# Reading a nanobody interface on a plant prolyl isomerase

The target is a peptidyl-prolyl cis-trans isomerase from a flowering plant, a type of enzyme that speeds rotation about the peptide bond preceding proline. The binder is a 113-residue nanobody.

Target sequence: MTSSSSRSSSGGEKVTASHILIKHQGSRRKASWKDPEGHVISNTTKDAAVSQLKSLREDIVSGKAKFEDVAATHSDCSSAKRGGDLGPFGKGQMQKPFEEATYALKVGEISDIVETDSGVHIIKRTA

Starting nanobody: EVQLVESGGGVVQPGGSLRLSCVASRILVDESIMAWYRQTPGNQRDWLATIGIAGTTTYADSVKGRFTVSRDNAKNTVYLQMNSLRPEDTALYYCRDYFGGYWGQGTLVTVSS

Predicted complex (target, then binder):
Amino acid sequence: MTSSSSRSSSGGEKVTASHILIKHQGSRRKASWKDPEGHVISNTTKDAAVSQLKSLREDIVSGKAKFEDVAATHSDCSSAKRGGDLGPFGKGQMQKPFEEATYALKVGEISDIVETDSGVHIIKRTA
Amino acid sequence: EVQLVESGGGVVQPGGSLRLSCVASRILVDESIMAWYRQTPGNQRDWLATIGIAGTTTYADSVKGRFTVSRDNAKNTVYLQMNSLRPEDTALYYCRDYFGGYWGQGTLVTVSS
């Protein structure tokens, strides 16, 4: 299987990252692979989603849980199937707050909470 | 269960057009990077076009200017508009959810005189 275009001229250098997305009642799309009817999402406040994700982040950073396992269980993104792995991407492909946060990370670094229209994220830059 | 179902393939003469559709279930097409690939027998799948979450599109050189990827979020559908088709465009065409790694079953496009 061929990867996406090898040209990097339009978006600069690509990054590789993983993330965990927690949706809430303010999310643009109040459904996901694990909550297709959106019942949990529609009853989750943004503050509750942020609190949950901060707790999950603490578990990851402290070594109590692996990022990939937490993503597989808790993330509302389809990348949960791949442990949160988004693969390589360039500029213009993600929502702007997500893109900016990812490009600001050093390889190996996990972001603070990042808000987008999709919900709240933590991002791990892997390359 | 997550499914991607492609449709719209068929037989068309060189210079003709087709529009392919990819309907998704249990994932949202505007919350992943969605892509189109194609495959000929005995070869790897070749990337053709990508539409990002923010709507930015990119294309392989072989199809740029002839193919257009788009989506309809309300119908949870990604499209590939294929114009100026050539015999070398004959292939099985696949939709992919890049984040989840899901593939559809494919839809066959045959370009022959």

Numbering runs sequentially along each chain, with no antibody scheme. All structures and outcomes here come from computation, and none has been measured experimentally.

The site has three parts. The nanobody's CDR1 faces a basic loop region containing target K23, R28, R29 and W33. CDR2 lies along the target loop from G92 to Q95. CDR3 meets a helical stretch around target S78 to R82 and the strand beginning at L86.

Each variant is built on, and compared with, the best design so far, called the template.

## CDR1 and the basic loop

What does D30Q do in CDR1?

Prediction: The substitution strongly impairs binding. In the template, binder D30 forms salt bridges with target R28 and R29, and its backbone hydrogen-bonds to R28. With glutamine, the complex cannot be modelled reliably. An amide can still hydrogen-bond but has no charge to offer the arginines, which is the likely problem. D30 stays.

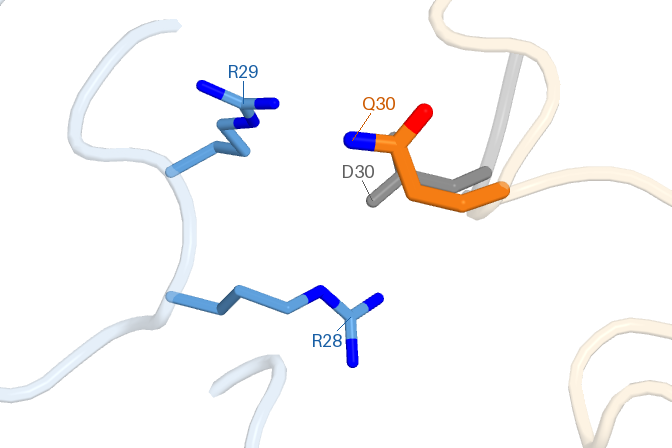
D30Q beside target R28 and R29, with the old side chain in gray, the new one in orange and target residues in blue. Each close-up shows one of several predicted models, with close polar atoms joined by dashes; the text goes by what most predictions agree on, which may be fewer bonds.

What about I27N, in the same loop?

Prediction: Affinity is essentially unchanged. Binder I27 rests against target S78, whereas asparagine lies against R29. Binder A54 and Y102 gain hydrogen bonds to target Q93 and K81. Meanwhile binder R26 loses one to W33, L28 leaves R29, and E31 loses its salt bridge to R28. These shifts may roughly cancel, and the template keeps I27.

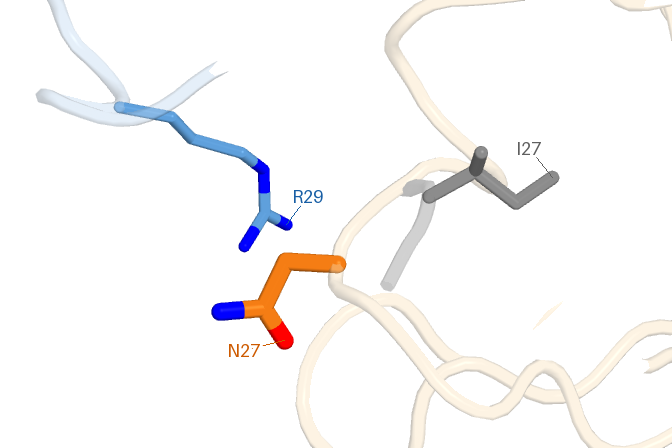
I27N near target R29, with the old binder laid onto the new pose.

## Contacts across the CDRs

How does D97G+F99V fare in CDR3?

Prediction: Affinity is far lower. Binder D97 normally hydrogen-bonds to target S78, while F99 nestles among C77, S79, L86 and M94 and bonds to R82 through its backbone. The variant has no dependable binding geometry. Glycine removes a polar partner and valine probably leaves the ring's space underfilled, but either could be responsible. Neither is kept.

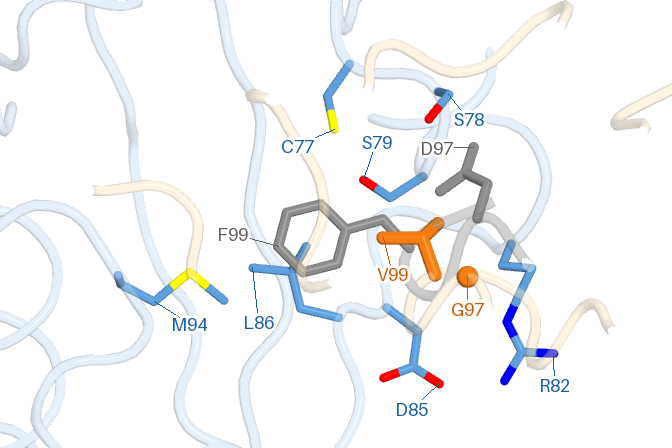
D97G+F99V among target C77, S78, S79, R82, L86 and M94.

What happens with E31Q+G52L, in CDR1 and CDR2?

Prediction: The pair severely impairs binding. Binder E31 forms salt bridges with target K23 and R28 and leans on R29, while G52 only grazes Q93. The variant's placement on the target is uncertain. Lost charge, crowding by leucine, or both could explain this, and the template stands.

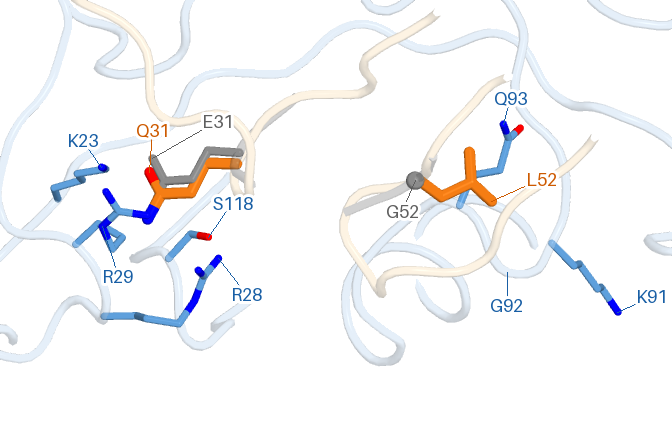
E31Q+G52L near target K23, R28, R29 and Q93, with the variant laid onto the earlier design's pose.

What is the effect of D30I in CDR1?

Prediction: Affinity drops sharply, and no trustworthy complex emerges. Isoleucine cannot replace the aspartate's salt bridges to target R28 and R29. With polar and hydrophobic replacements both faring badly, the negative charge looks important, so D30 is retained.

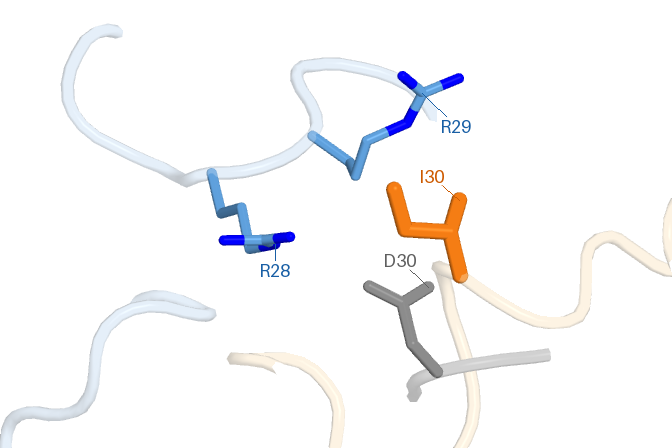
D30I beside target R28 and R29.

What does R96V do at the base of CDR3?

Prediction: It improves binding. Neither arginine nor valine holds a lasting contact with the target, so the contacts do not explain the gain. V96 enters the template.

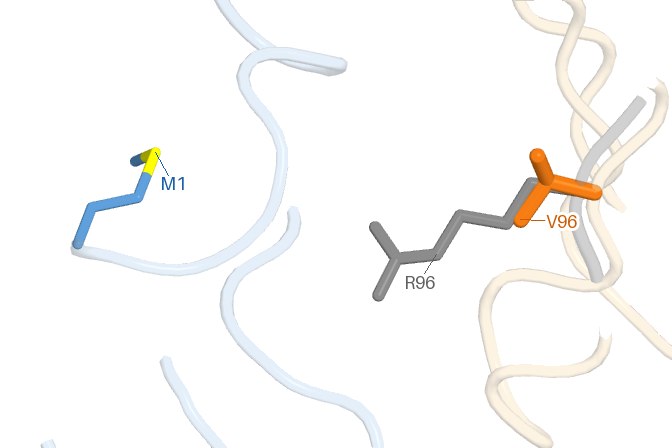
R96V, shown with target M1.

How does the template respond to I27L+F99Y, in CDR1 and CDR3?

Prediction: Affinity is much lower, with no well-defined docking arrangement. In this template, binder I27 merely brushes target W33 and S78, while F99 is surrounded by C77, S79, L86 and M94. Tyrosine's hydroxyl may be hard to accommodate there, though the leucine could also contribute. Both substitutions are dropped.

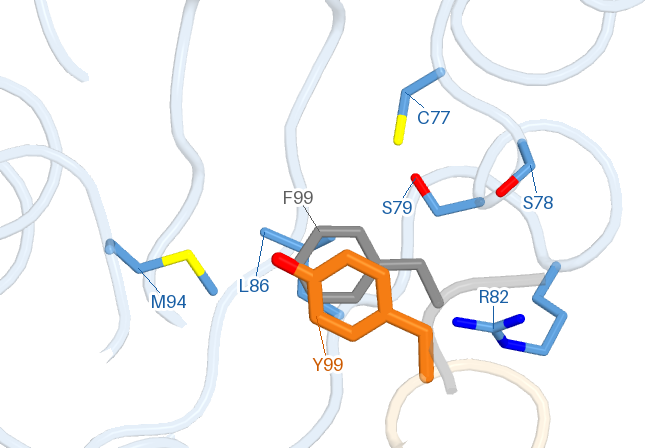
F99Y, from I27L+F99Y, among target C77, S79, R82, L86 and M94.

And I27F+T56N, in CDR1 and CDR2?

Prediction: Binding is heavily impaired. Phenylalanine at binder position 27 only skims target S78. Binder T56 sits against target G92 and hydrogen-bonds to its backbone, but asparagine hardly reaches it. The salt bridge from binder E31 to target R28 and the backbone bond from binder G100 to target S78 also disappear. The damage is spread out and cannot be assigned to one substitution. The template stays.

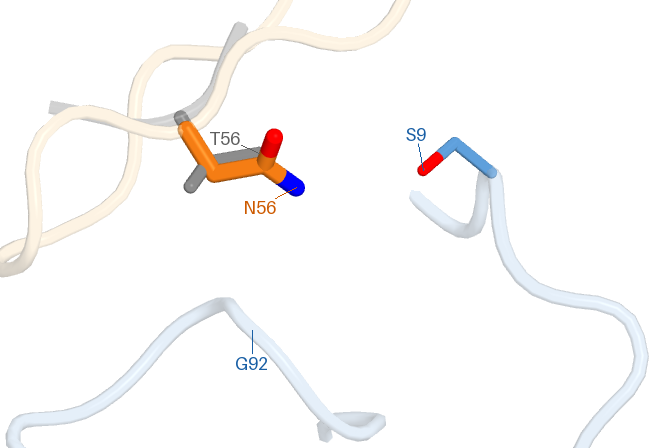
T56N, from I27F+T56N, near target S9 and G92.

## CDR3 beside the helix

What follows from G101A?

Prediction: Affinity is lower. Binder G101 lightly touches target K81 and R82. With alanine, the backbones of both binder residues 100 and 101 hydrogen-bond to K81, and G100 gives up its bond to S78. Glycine may allow a loop shape that fits the helix better, so new hydrogen bonds need not mean progress. G101 remains.

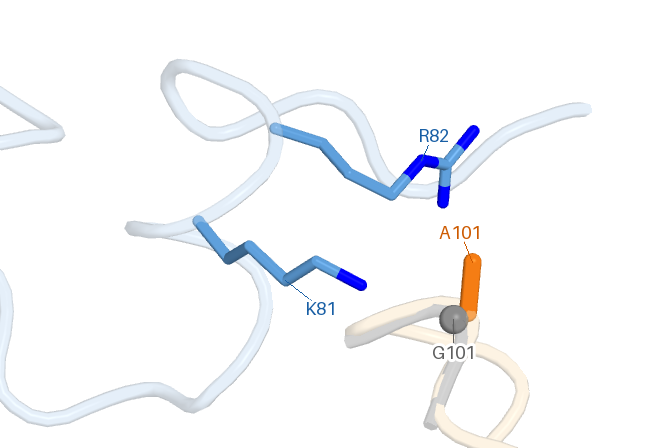
G101A next to target K81 and R82.

## Position 28 in CDR1

What does L28F change?

Prediction: This substitution improves binding. Binder L28 lies against target R29, and phenylalanine keeps that contact while extending to A31. A flat ring can rest along an arginine side chain and cover more surface, a plausible source of the gain. Elsewhere, binder A54 gains a backbone bond to target Q93, and binder E31 loses its salt bridge to R28. F28 joins V96 in the template.

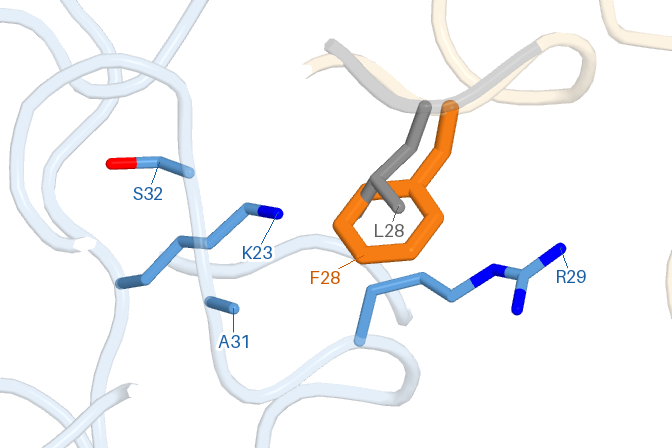
L28F beside target R29, A31 and S32.

How does F28I compare?

Prediction: Affinity falls. Isoleucine still meets target R29 but no longer reaches A31, much like the original leucine. Hydrophobicity alone seems insufficient to match the ring's reach, and F28 is kept.

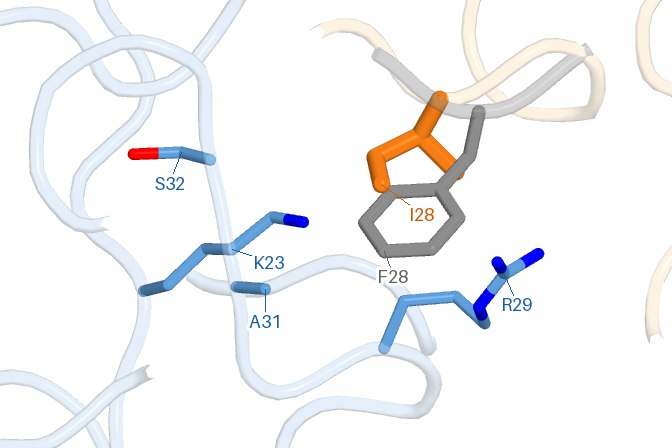
F28I beside target R29, A31 and S32.

What comes of F28G+G52L, which pairs this position with CDR2?

Prediction: Binding is greatly impaired. Glycine at 28 loses target A31 and scarcely meets R29, whose salt bridge passes from binder D30 to E31. Leucine at 52 presses against target Q93, but binder I33 loses its contact with Q93 and I53 loses its backbone bond to it. Both loops are disturbed, so neither substitution can be blamed alone. The template is unchanged.

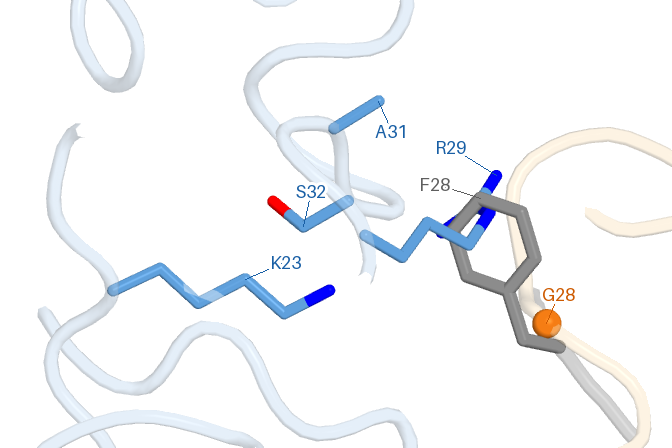
F28G, from F28G+G52L, beside target R29, A31 and S32.

## CDR3 along the strand and helix

What is the result of V96R+Y98R?

Prediction: Affinity is higher. Binder position 96 returns to its original arginine and still has no persistent target contact. Binder Y98 touches target M1 and bonds to R82 through its backbone. R98 lets go of M1, keeps the R82 bond and adds hydrogen bonds to the backbone of target L86 and P88. A long side chain rich in hydrogen-bond donors suits exposed carbonyls. That is a plausible explanation, although Y98R is never tested alone. Both substitutions go into the template.

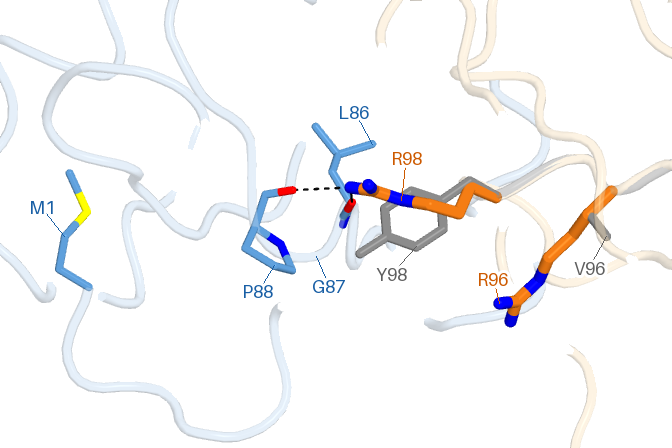
V96R+Y98R with target M1, L86, G87 and P88.

What does Y102A do at the end of CDR3?

Prediction: It impairs binding. Binder Y102 lies against target K81, and alanine has no steady partner on the target. The ring probably covers the lysine's hydrocarbon stem, which a methyl group cannot reach. Y102 stays.

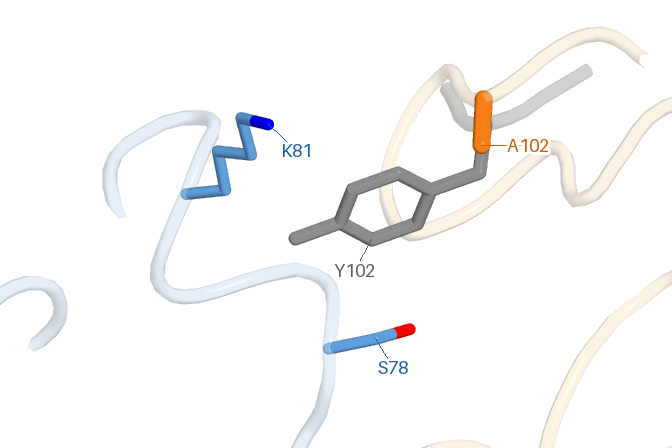
Y102A near target S78 and K81.

## Position 31 in CDR1 and position 53 in CDR2

How does E31D+I53Y perform?

Prediction: Affinity decreases. Like the glutamate, binder D31 pairs with target K23 and touches R29, and it adds a salt bridge to R28. Binder Y53 preserves isoleucine's backbone bond to target Q93 and its contacts with M94 and Q95, adding a hydrogen bond to S118. Binder D30 gains a backbone bond to target R28, while R98 loses its bond to L86. These mostly added contacts do not explain the decline. The pair is set aside.

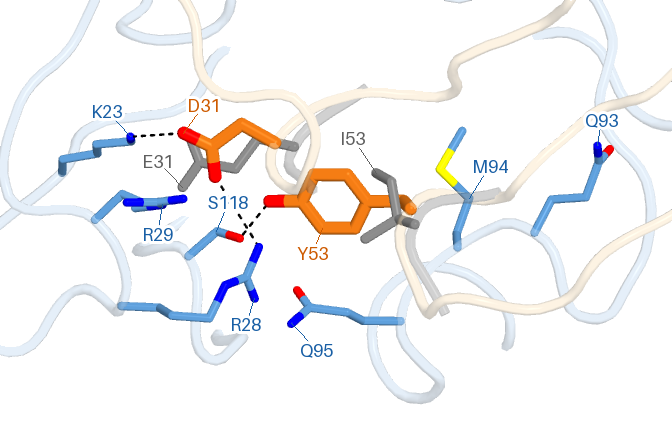
E31D+I53Y with target K23, R28, R29, Q93, M94, Q95 and S118.

What does E31D do alone?

Prediction: Affinity stays about level. Binder D31 and D30 gain the same interactions with target R28, R98 again loses its bond to L86, and F28 also touches target S32. Either acid appears acceptable at 31. This points to I53Y as the cost in the preceding pair, perhaps because its bulk fits less comfortably. The template keeps E31.

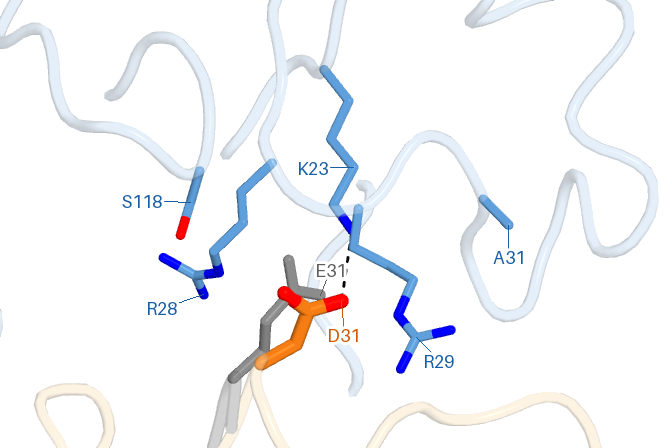
E31D with target K23, R28 and R29.

## What this target wants

The best design carries L28F+Y98R, with position 96 back at its starting arginine. Its predicted affinity is far higher than the starting nanobody's, and its interface is modelled with confidence.

Final nanobody: EVQLVESGGGVVQPGGSLRLSCVASRIFVDESIMAWYRQTPGNQRDWLATIGIAGTTTYADSVKGRFTVSRDNAKNTVYLQMNSLRPEDTALYYCRDRFGGYWGQGTLVTVSS

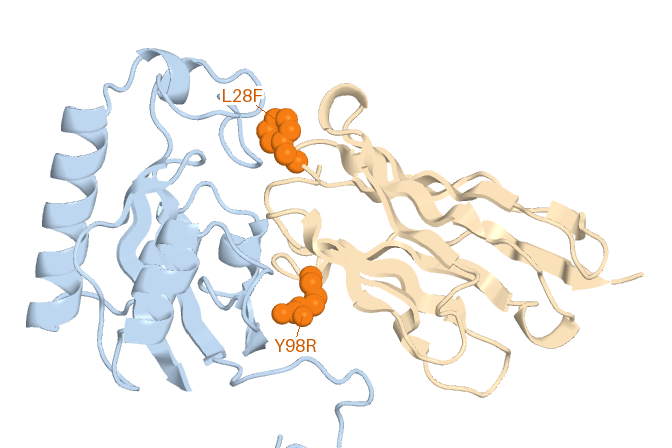
The final complex, with the target in pale blue, the binder in pale orange and side chains that differ from the start as orange spheres.

In CDR1, the predictions favor aspartate at binder position 30 facing target R28 and R29, and an aromatic ring at 28 spanning R29 and A31. Either glutamate or aspartate serves at 31, opposite target K23. Binder R26 holds target W33 throughout the templates, though it is never varied.

In CDR2, they favor I53 along target Q93 to Q95. The best design also keeps G52 and T56, whose replacements fare poorly but are tested only in pairs.

In CDR3, the favored arrangement has D97 at target S78, R98 reaching the backbone of L86 and P88, and F99 among C77, S79, L86 and M94. The evidence for these three also comes from paired substitutions. Single substitutions support glycine at binder position 101 and a large side chain such as tyrosine at 102, against target K81.

The predictions argue against neutralizing binder D30, shrinking F28 or Y102, enlarging G101, or putting tyrosine at 53. They also caution against choosing a substitution simply because it adds a hydrogen bond or salt bridge, since several variants here gain one with no rise in predicted affinity.